Substitutions in a minibinder against a stramenopile ankyrin repeat protein

The target was an ankyrin repeat protein from Stramenopiles, possibly a single domain of it.

Target sequence: MDDVARNGHLEALKWLHTNTTAGCTTRAMNDAAYKGHLEVCKWLHANRSEGCTVDVMDVAAESGHLEIVEWLHNHRTEGCTKQAMNGAASNGHLEVVQWLHAHCSEGCSRAR

Starting binder sequence: MSEEEKYFEIIEYYLEEDIELGKKLVRAFQKELEKKAEKYGLDDEEFKEEYERFKKKFKKYLQ

Backbone model:
Amino acid sequence: MDDVARNGHLEALKWLHTNTTAGCTTRAMNDAAYKGHLEVCKWLHANRSEGCTVDVMDVAAESGHLEIVEWLHNHRTEGCTKQAMNGAASNGHLEVVQWLHAHCSEGCSRAR
Amino acid sequence: MSEEEKYFEIIEYYLEEDIELGKKLVRAFQKELEKKAEKYGLDDEEFKEEYERFKKKFKKYLQ
């Protein structure tokens, strides 16, 4: 399930969930967020309990996926660290930088 | 407020609050200006003015 989530194969992910005893780990949501698969993140949130690590918003921000950063902020509680801003800045994702500054002025509520 | 002004305020904020992050933001914005120079040419008047404002404001951190 983790590899299917990372590659954005939502229908295959649903099939594995329904038809097998295959599990997933926090890597499923983390890697989907890193790769920009918002609908996979939404589905995992709604249908699985493994969740994500505290790093999920950091990796989404670093990769420039603003829509996922916003979604995680509004639907998850893990928050982010200064690595979200540092990664977005280092990779030139200025729209993510601006969003994080406006909504997460204290480094997304979780220090690391 | 223009997009440039918003980014300059963010850069200035972090140069004071977290100097290493502020420096990364200066470099990130410099890279965006370099992309504009490659795309539109160095002779573009709007680019020249934007680059001069950026240099004037962040000169200390460009060396």
């Amino acid at each position: 399930m983790d590899d299917v989530a990372r590659n954005g194969h939502l229908e295959a992910l649903k099939w594995l969930h329904t038809n097998t005893t295959a599990g997933c780990t926090t890597r499923a949501m983390n890697d989907a967020a890193y790769k920009g698969h918002l609908e996979v993140c939404k589905w995992l949130h709604a249908n699985r309990s493994e969740g994500c690590t505290v790093d999920v918003m950091d990796v989404a921000a670093e990769s420039g996926h603003l829509e996922i950063v916003e979604w995680l902020h509004n639907h998850r509680t893990e928050g982010c660290t200064k690595q979200a801003m540092n990664g977005a800045a280092s990779n030139g994702h200025l729209e993510v930088v601006q969003w994080l500054h406006a909504h997460c002025s204290e480094g997304c509520s979780r220090a690391r | 407020m223009s997009e440039e002004e918003k980014y300059f305020e963010i850069i200035e904020y972090y140069l004071e609050e977290d100097i290493e992050l502020g420096k990364k933001l200066v470099r990130a914005f410099q890279k965006e200006l370099e992309k504009k120079a490659e795309k539109y040419g160095l002779d573009d008047e709007e680019f020249k003015e934007e680059y001069e404002r950026f240099k004037k404001k962040f000169k200390k951190y460009l060396q």

All structures and changes in binding described here are computational predictions rather than experimental observations.

The first variant changed the binder's tyrosine 7 to methionine and was a better predicted binder than the starting design. On the first helix, Tyr7 had rested against the target's Leu94 and hydrogen bonded to its Gln98, whereas Met7 simply lay against Gln98. A slim, flexible side chain may have fitted here more easily than a rigid ring. This became the running best.

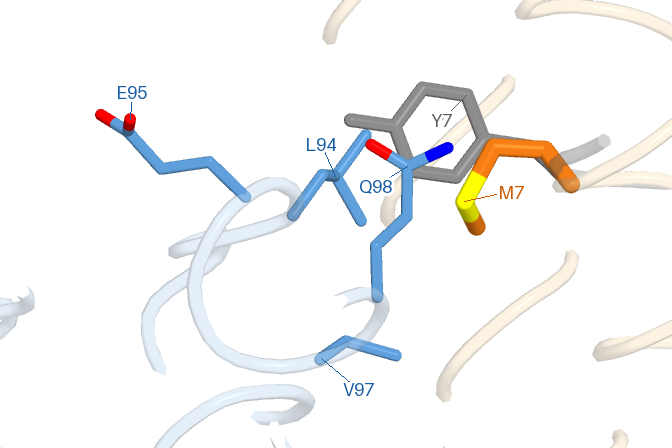
Tyrosine 7 to methionine beside the target's Leu94, Glu95 and Gln98, with the old side chain gray, the new one orange and target residues blue. Here and below, any dashes link polar atoms that lie close in one sampled model; the text counts only contacts that most of the models share.

Changing leucine 21 to valine, on the second helix, was predicted to be harmless but no improvement. The shorter side chain kept the target's Asn86 and lost Met85. Perhaps in compensation, the binder's Met7 reached Leu94, and its Lys24 touched Ala89 and hydrogen bonded to Asn86. Leu21 was retained.

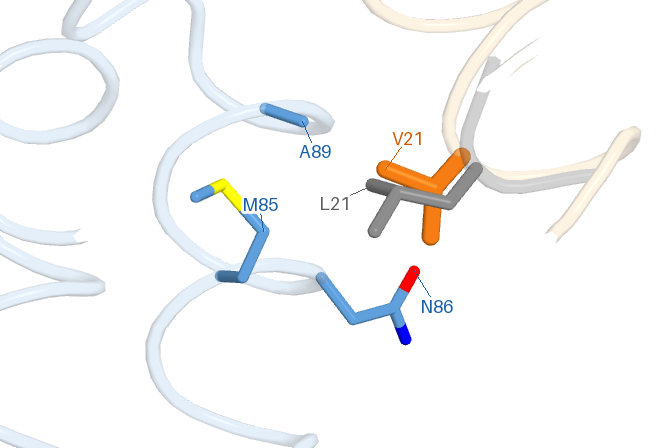
Leucine 21 to valine, with the target's Met85, Asn86 and Ala89.

Next came tyrosine 14 to glycine, lysine 24 to glutamate and leucine 25 to phenylalanine, which together scored far below the running best. Tyr14 had covered the target's Met85, Lys24 had hydrogen bonded to Ser90, and Leu25 had nestled against Ala89 and Val97. The variant could not be placed reliably on the target and was dropped. It had lost a ring, reversed a charge and gained bulk all at once, so the cause was unclear.

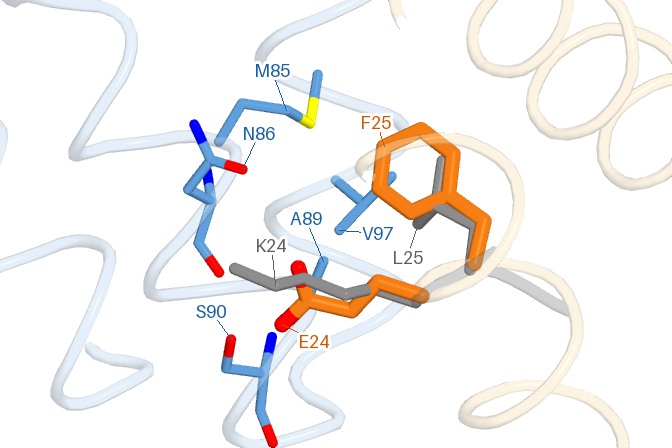
Leucine 25 to phenylalanine and lysine 24 to glutamate, laid onto the earlier design's pose, with the target's Met85, Ala89, Ser90 and Val97.

Leucine 25 to phenylalanine on its own gave a far poorer predicted binder. Again no dependable binding mode emerged, so this substitution alone could account for the previous result. The hydrophobic patch at the target's Ala89 and Val97 probably had room for leucine but not for a broad, flat ring. Leu25 stayed.

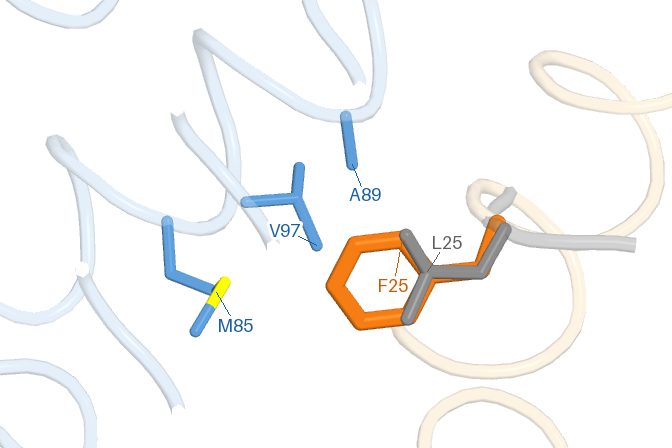
Leucine 25 to phenylalanine, with the target's Met85, Ala89 and Val97.

A variant combining tyrosine 14 to lysine, leucine 25 to phenylalanine and phenylalanine 29 to tryptophan was far inferior by the score. These positions had met the target's Met85, its Ala89 and Val97, and its Leu94, respectively, but the new complex was too uncertain to interpret. With Phe25 present, the other substitutions could not be judged, and none was kept.

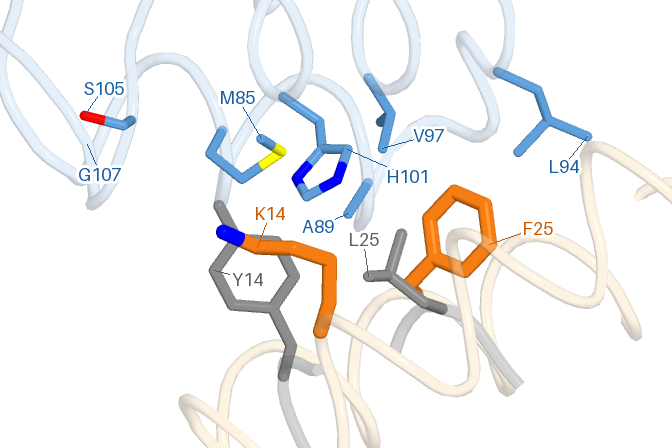
Tyrosine 14 to lysine and leucine 25 to phenylalanine, with target residues including Met85, Ala89, Val97 and His101.

Methionine 1 to glutamine, lysine 6 to arginine and glutamine 30 to lysine together scored above the running best. Positions 1 and 30 made no lasting contact with the target before or after, and Arg6 only grazed its Gln98, as Lys6 had. The contacts did not explain the gain, and no single substitution could be credited. All three were carried forward.

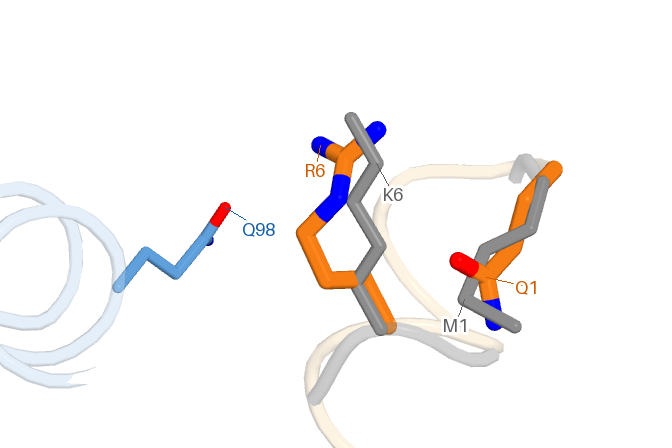
Lysine 6 to arginine and methionine 1 to glutamine, with the target's Gln98.

On this new background, leucine 25 to phenylalanine was predicted to be very harmful. The leucine's fit against the target's Ala89 and Val97 once more gave way to an unresolved binding mode, consistent with local crowding that changes elsewhere had not relieved. The variant was discarded.

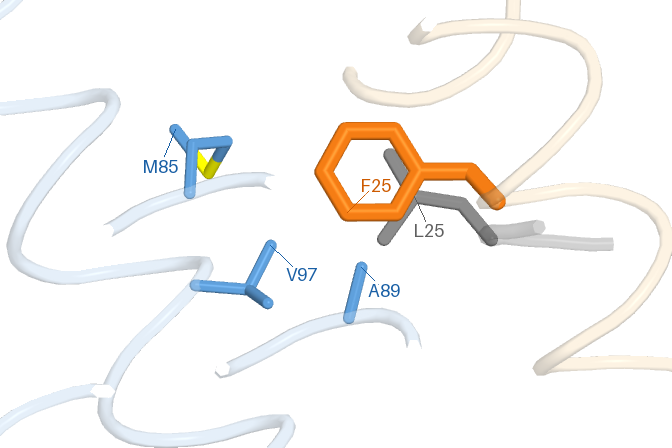
Leucine 25 to phenylalanine, with the target's Met85, Ala89 and Val97.

Isoleucine 19 to leucine scored about level with the running best. Although it lay on the second helix, neither side chain engaged the target consistently, and exchanging such similar hydrophobic residues presumably disturbed little. Ile19 remained.

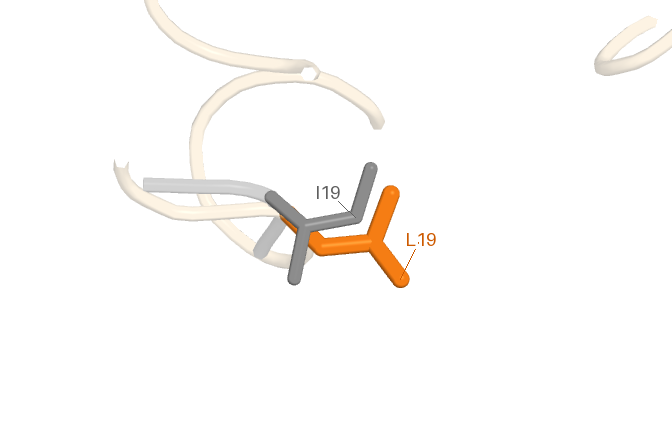
Isoleucine 19 to leucine, with no target residue near enough to be drawn.

Glutamate 3 to leucine, leucine 21 to glycine and leucine 25 to isoleucine made a much poorer predicted binder, and were not kept. No trustworthy complex was obtained. Glu3 had only brushed the target's Gln98, but Leu21 had lain against Met85 and Asn86, and Leu25 against Ala89 and Val97. Glycine removes a side chain and tends to weaken a helix, while isoleucine branches closer to the backbone than leucine. Either could have mattered, though neither was tested alone.

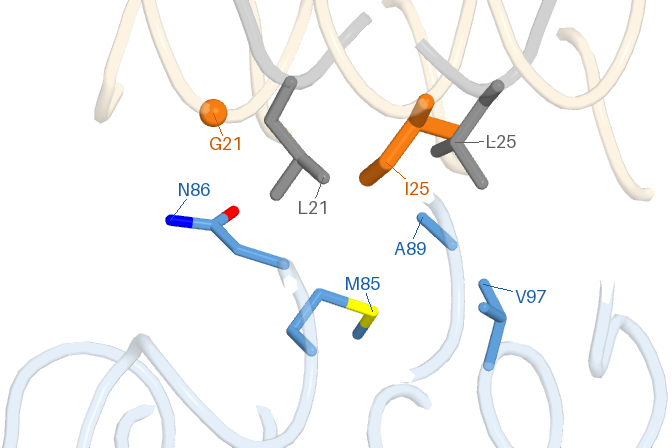
Leucine 25 to isoleucine and leucine 21 to glycine, with the target's Met85, Asn86, Ala89 and Val97.

Aspartate 43 to glycine was predicted to be harmless, with no real benefit. This binder residue sat in a loop, where glycine is often accommodated, and had no stable contact with the target in either form. The running best was unchanged.

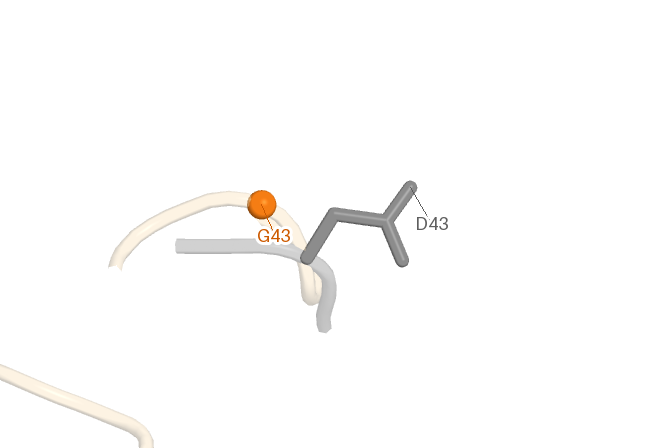
Aspartate 43 to glycine, with no target residue close enough to appear.

Changing isoleucine 10 to methionine, tyrosine 13 to glutamine and leucine 21 to lysine sent the score far below that of the running best. Ile10 had leaned on the target's Gln98 and His101, Tyr13 on His101, and Leu21 on Met85 and Asn86. The variant found no convincing placement and was set aside. Trading an aromatic ring and a leucine for polar side chains plausibly eroded the hydrophobic face, but the individual effects could not be separated.

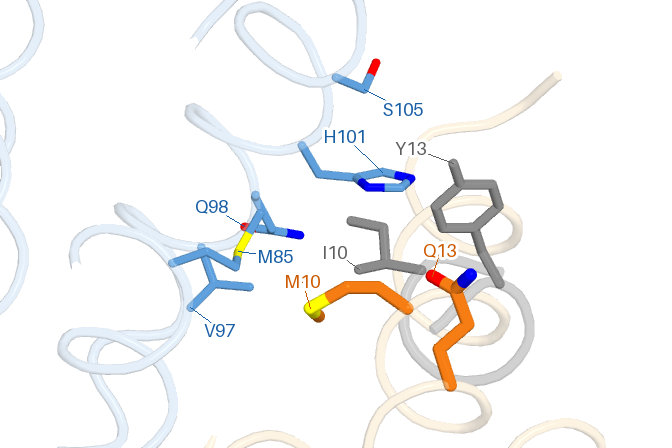
Isoleucine 10 to methionine and tyrosine 13 to glutamine, with target residues including Met85, Gln98 and His101.

The reversion of methionine 7 to tyrosine was predicted to be strongly harmful. Yet where Met7 had just rested on the target's Gln98, tyrosine touched Leu94 and hydrogen bonded to Gln98 and to the backbone of Leu94 and Glu95. Elsewhere, the binder's Lys24 lost its bond to Ser90, so the ring may have shifted how the helices sat. As in the first variant, added hydrogen bonds did not make tyrosine the preferred residue, and Met7 stayed.

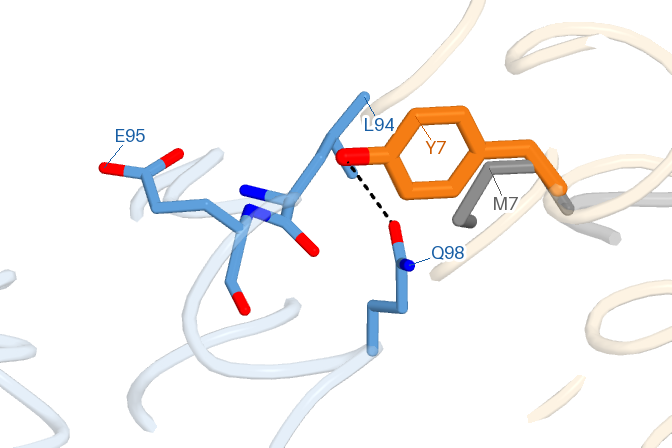
Methionine 7 to tyrosine, with the target's Leu94, Glu95 and Gln98.

Glutamate 32 to arginine, on the second helix, was superior by the score. Arginine preserved the glutamate's contact with the target's Leu94 and added a salt bridge to Glu95, while the binder's Met7 also settled against Leu94. The likely advantage was a long side chain that could lie along a hydrophobic residue and still bring a positive charge to its acidic neighbor. This became the running best.

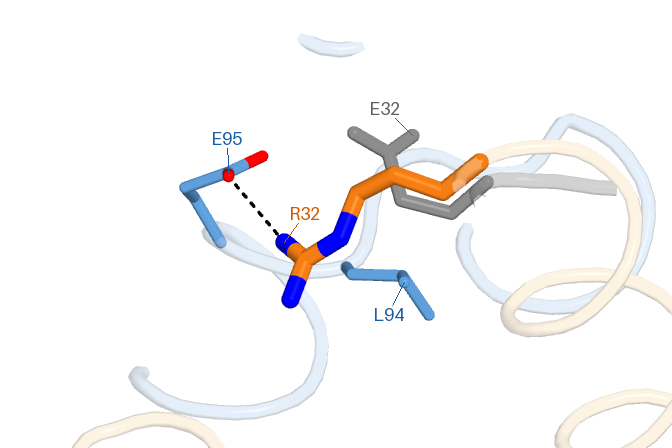
Glutamate 32 to arginine, with the target's Leu94 and Glu95.

Glutamate 4 to aspartate, arginine 6 to glutamate and tyrosine 40 to lysine together yielded a poorer predicted binder. Positions 4 and 40 had no persistent target contact either way. Glu6 lay against the target's Gln98 and hydrogen bonded to it, where Arg6 had hardly reached it, and the binder's Glu3 no longer sat near the like-charged Glu95. Both changes looked favorable, so the contacts left the decline unexplained. None of the substitutions was kept.

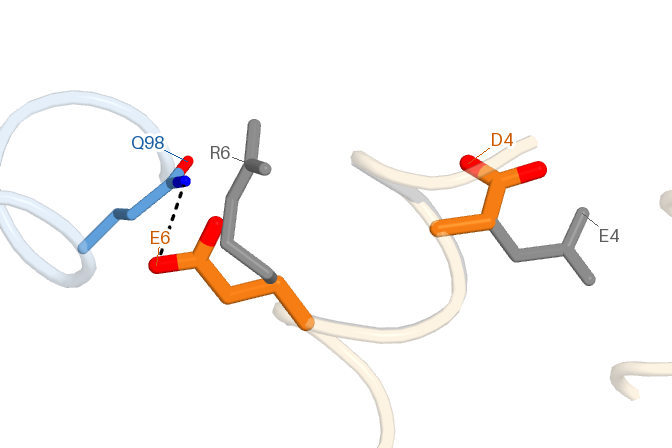
Arginine 6 to glutamate and glutamate 4 to aspartate, with the target's Gln98.

Alanine 28 to asparagine scored far below the running best. Ala28, on the second helix, had tucked against the target's Leu94, whereas asparagine touched Gly92 and hydrogen bonded to the backbone of Ala89. The binder's Lys24 gained contact with Ser90, but its Tyr14 lost a hydrogen bond to His101 and its Leu21 left Asn86. A larger, polar side chain in this close approach probably nudged the whole interface, and Ala28 was retained.

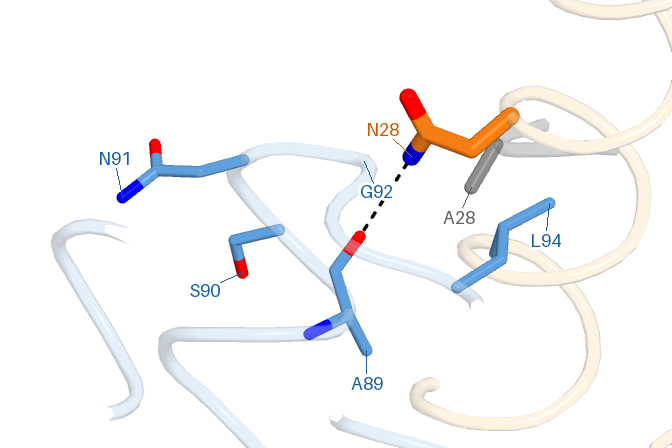
Alanine 28 to asparagine, with target residues including Ala89, Gly92 and Leu94.

Lysine 24 to threonine, lysine 36 to arginine and glutamate 50 to isoleucine were predicted to be helpful as a set, and were kept. Thr24 sat against the target's Ala89 and Ser90 in place of the lysine's hydrogen bond to Ser90. The binder's Arg32 gained a hydrogen bond to the backbone of Gly92, while Tyr14 no longer rested on His101, nor Leu21 on Asn86. Positions 36 and 50 made no regular target contact, so a snugger fit at 24 was a plausible explanation, though it was never isolated.

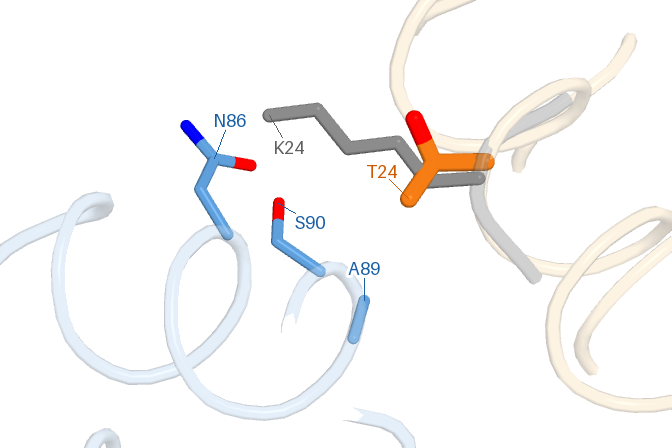
Lysine 24 to threonine, with the target's Asn86, Ala89 and Ser90.

That variant was the best overall, a far better predicted binder than the starting design, with a confidently modelled interface. It carried the substituted residues Gln1, Arg6, Met7, Thr24, Lys30, Arg32, Arg36 and Ile50.

Final binder sequence: QSEEERMFEIIEYYLEEDIELGKTLVRAFKKRLEKRAEKYGLDDEEFKEIYERFKKKFKKYLQ

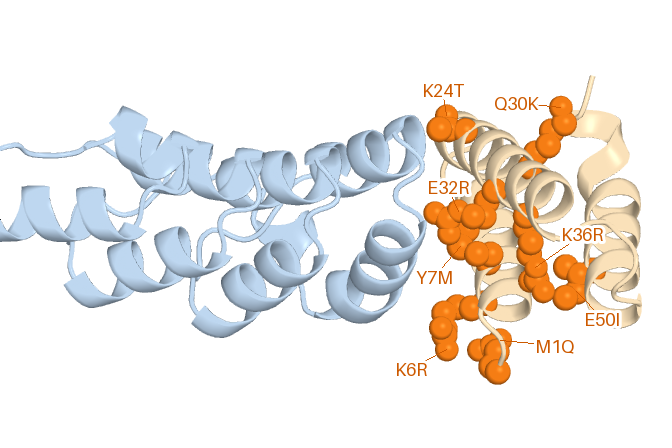
The final complex, with the target pale blue, the binder pale orange and side chains that differ from the start as orange spheres.

For this target, the predictions favored a closely fitted, mostly hydrophobic face on two helices. On the binder's first helix, that meant flexible Met7 against the target's Leu94 and Gln98, Ile10 against Gln98 and His101, and aromatic Tyr13 and Tyr14 on His101 and Met85, respectively. On the second, it meant Leu21 on Met85 (valine was tolerated at 21), compact Thr24 on Ala89 and Ser90, Leu25 on Ala89 and Val97, a small alanine at 28, and Phe29 on Leu94. Complementary charges flanked this face, with the binder's Asp18 paired to the target's Lys82 and its Arg32 to Glu95.

The clearest preferences came from single substitutions at 7, 25, 28 and 32, since the other interface positions were mostly changed in groups or left untested. The predictions argued against phenylalanine at 25, tyrosine at 7 and asparagine at 28, and favored arginine over glutamate at 32. Above all, they argued against adding bulk at closely fitted positions, even where it brought a new hydrogen bond.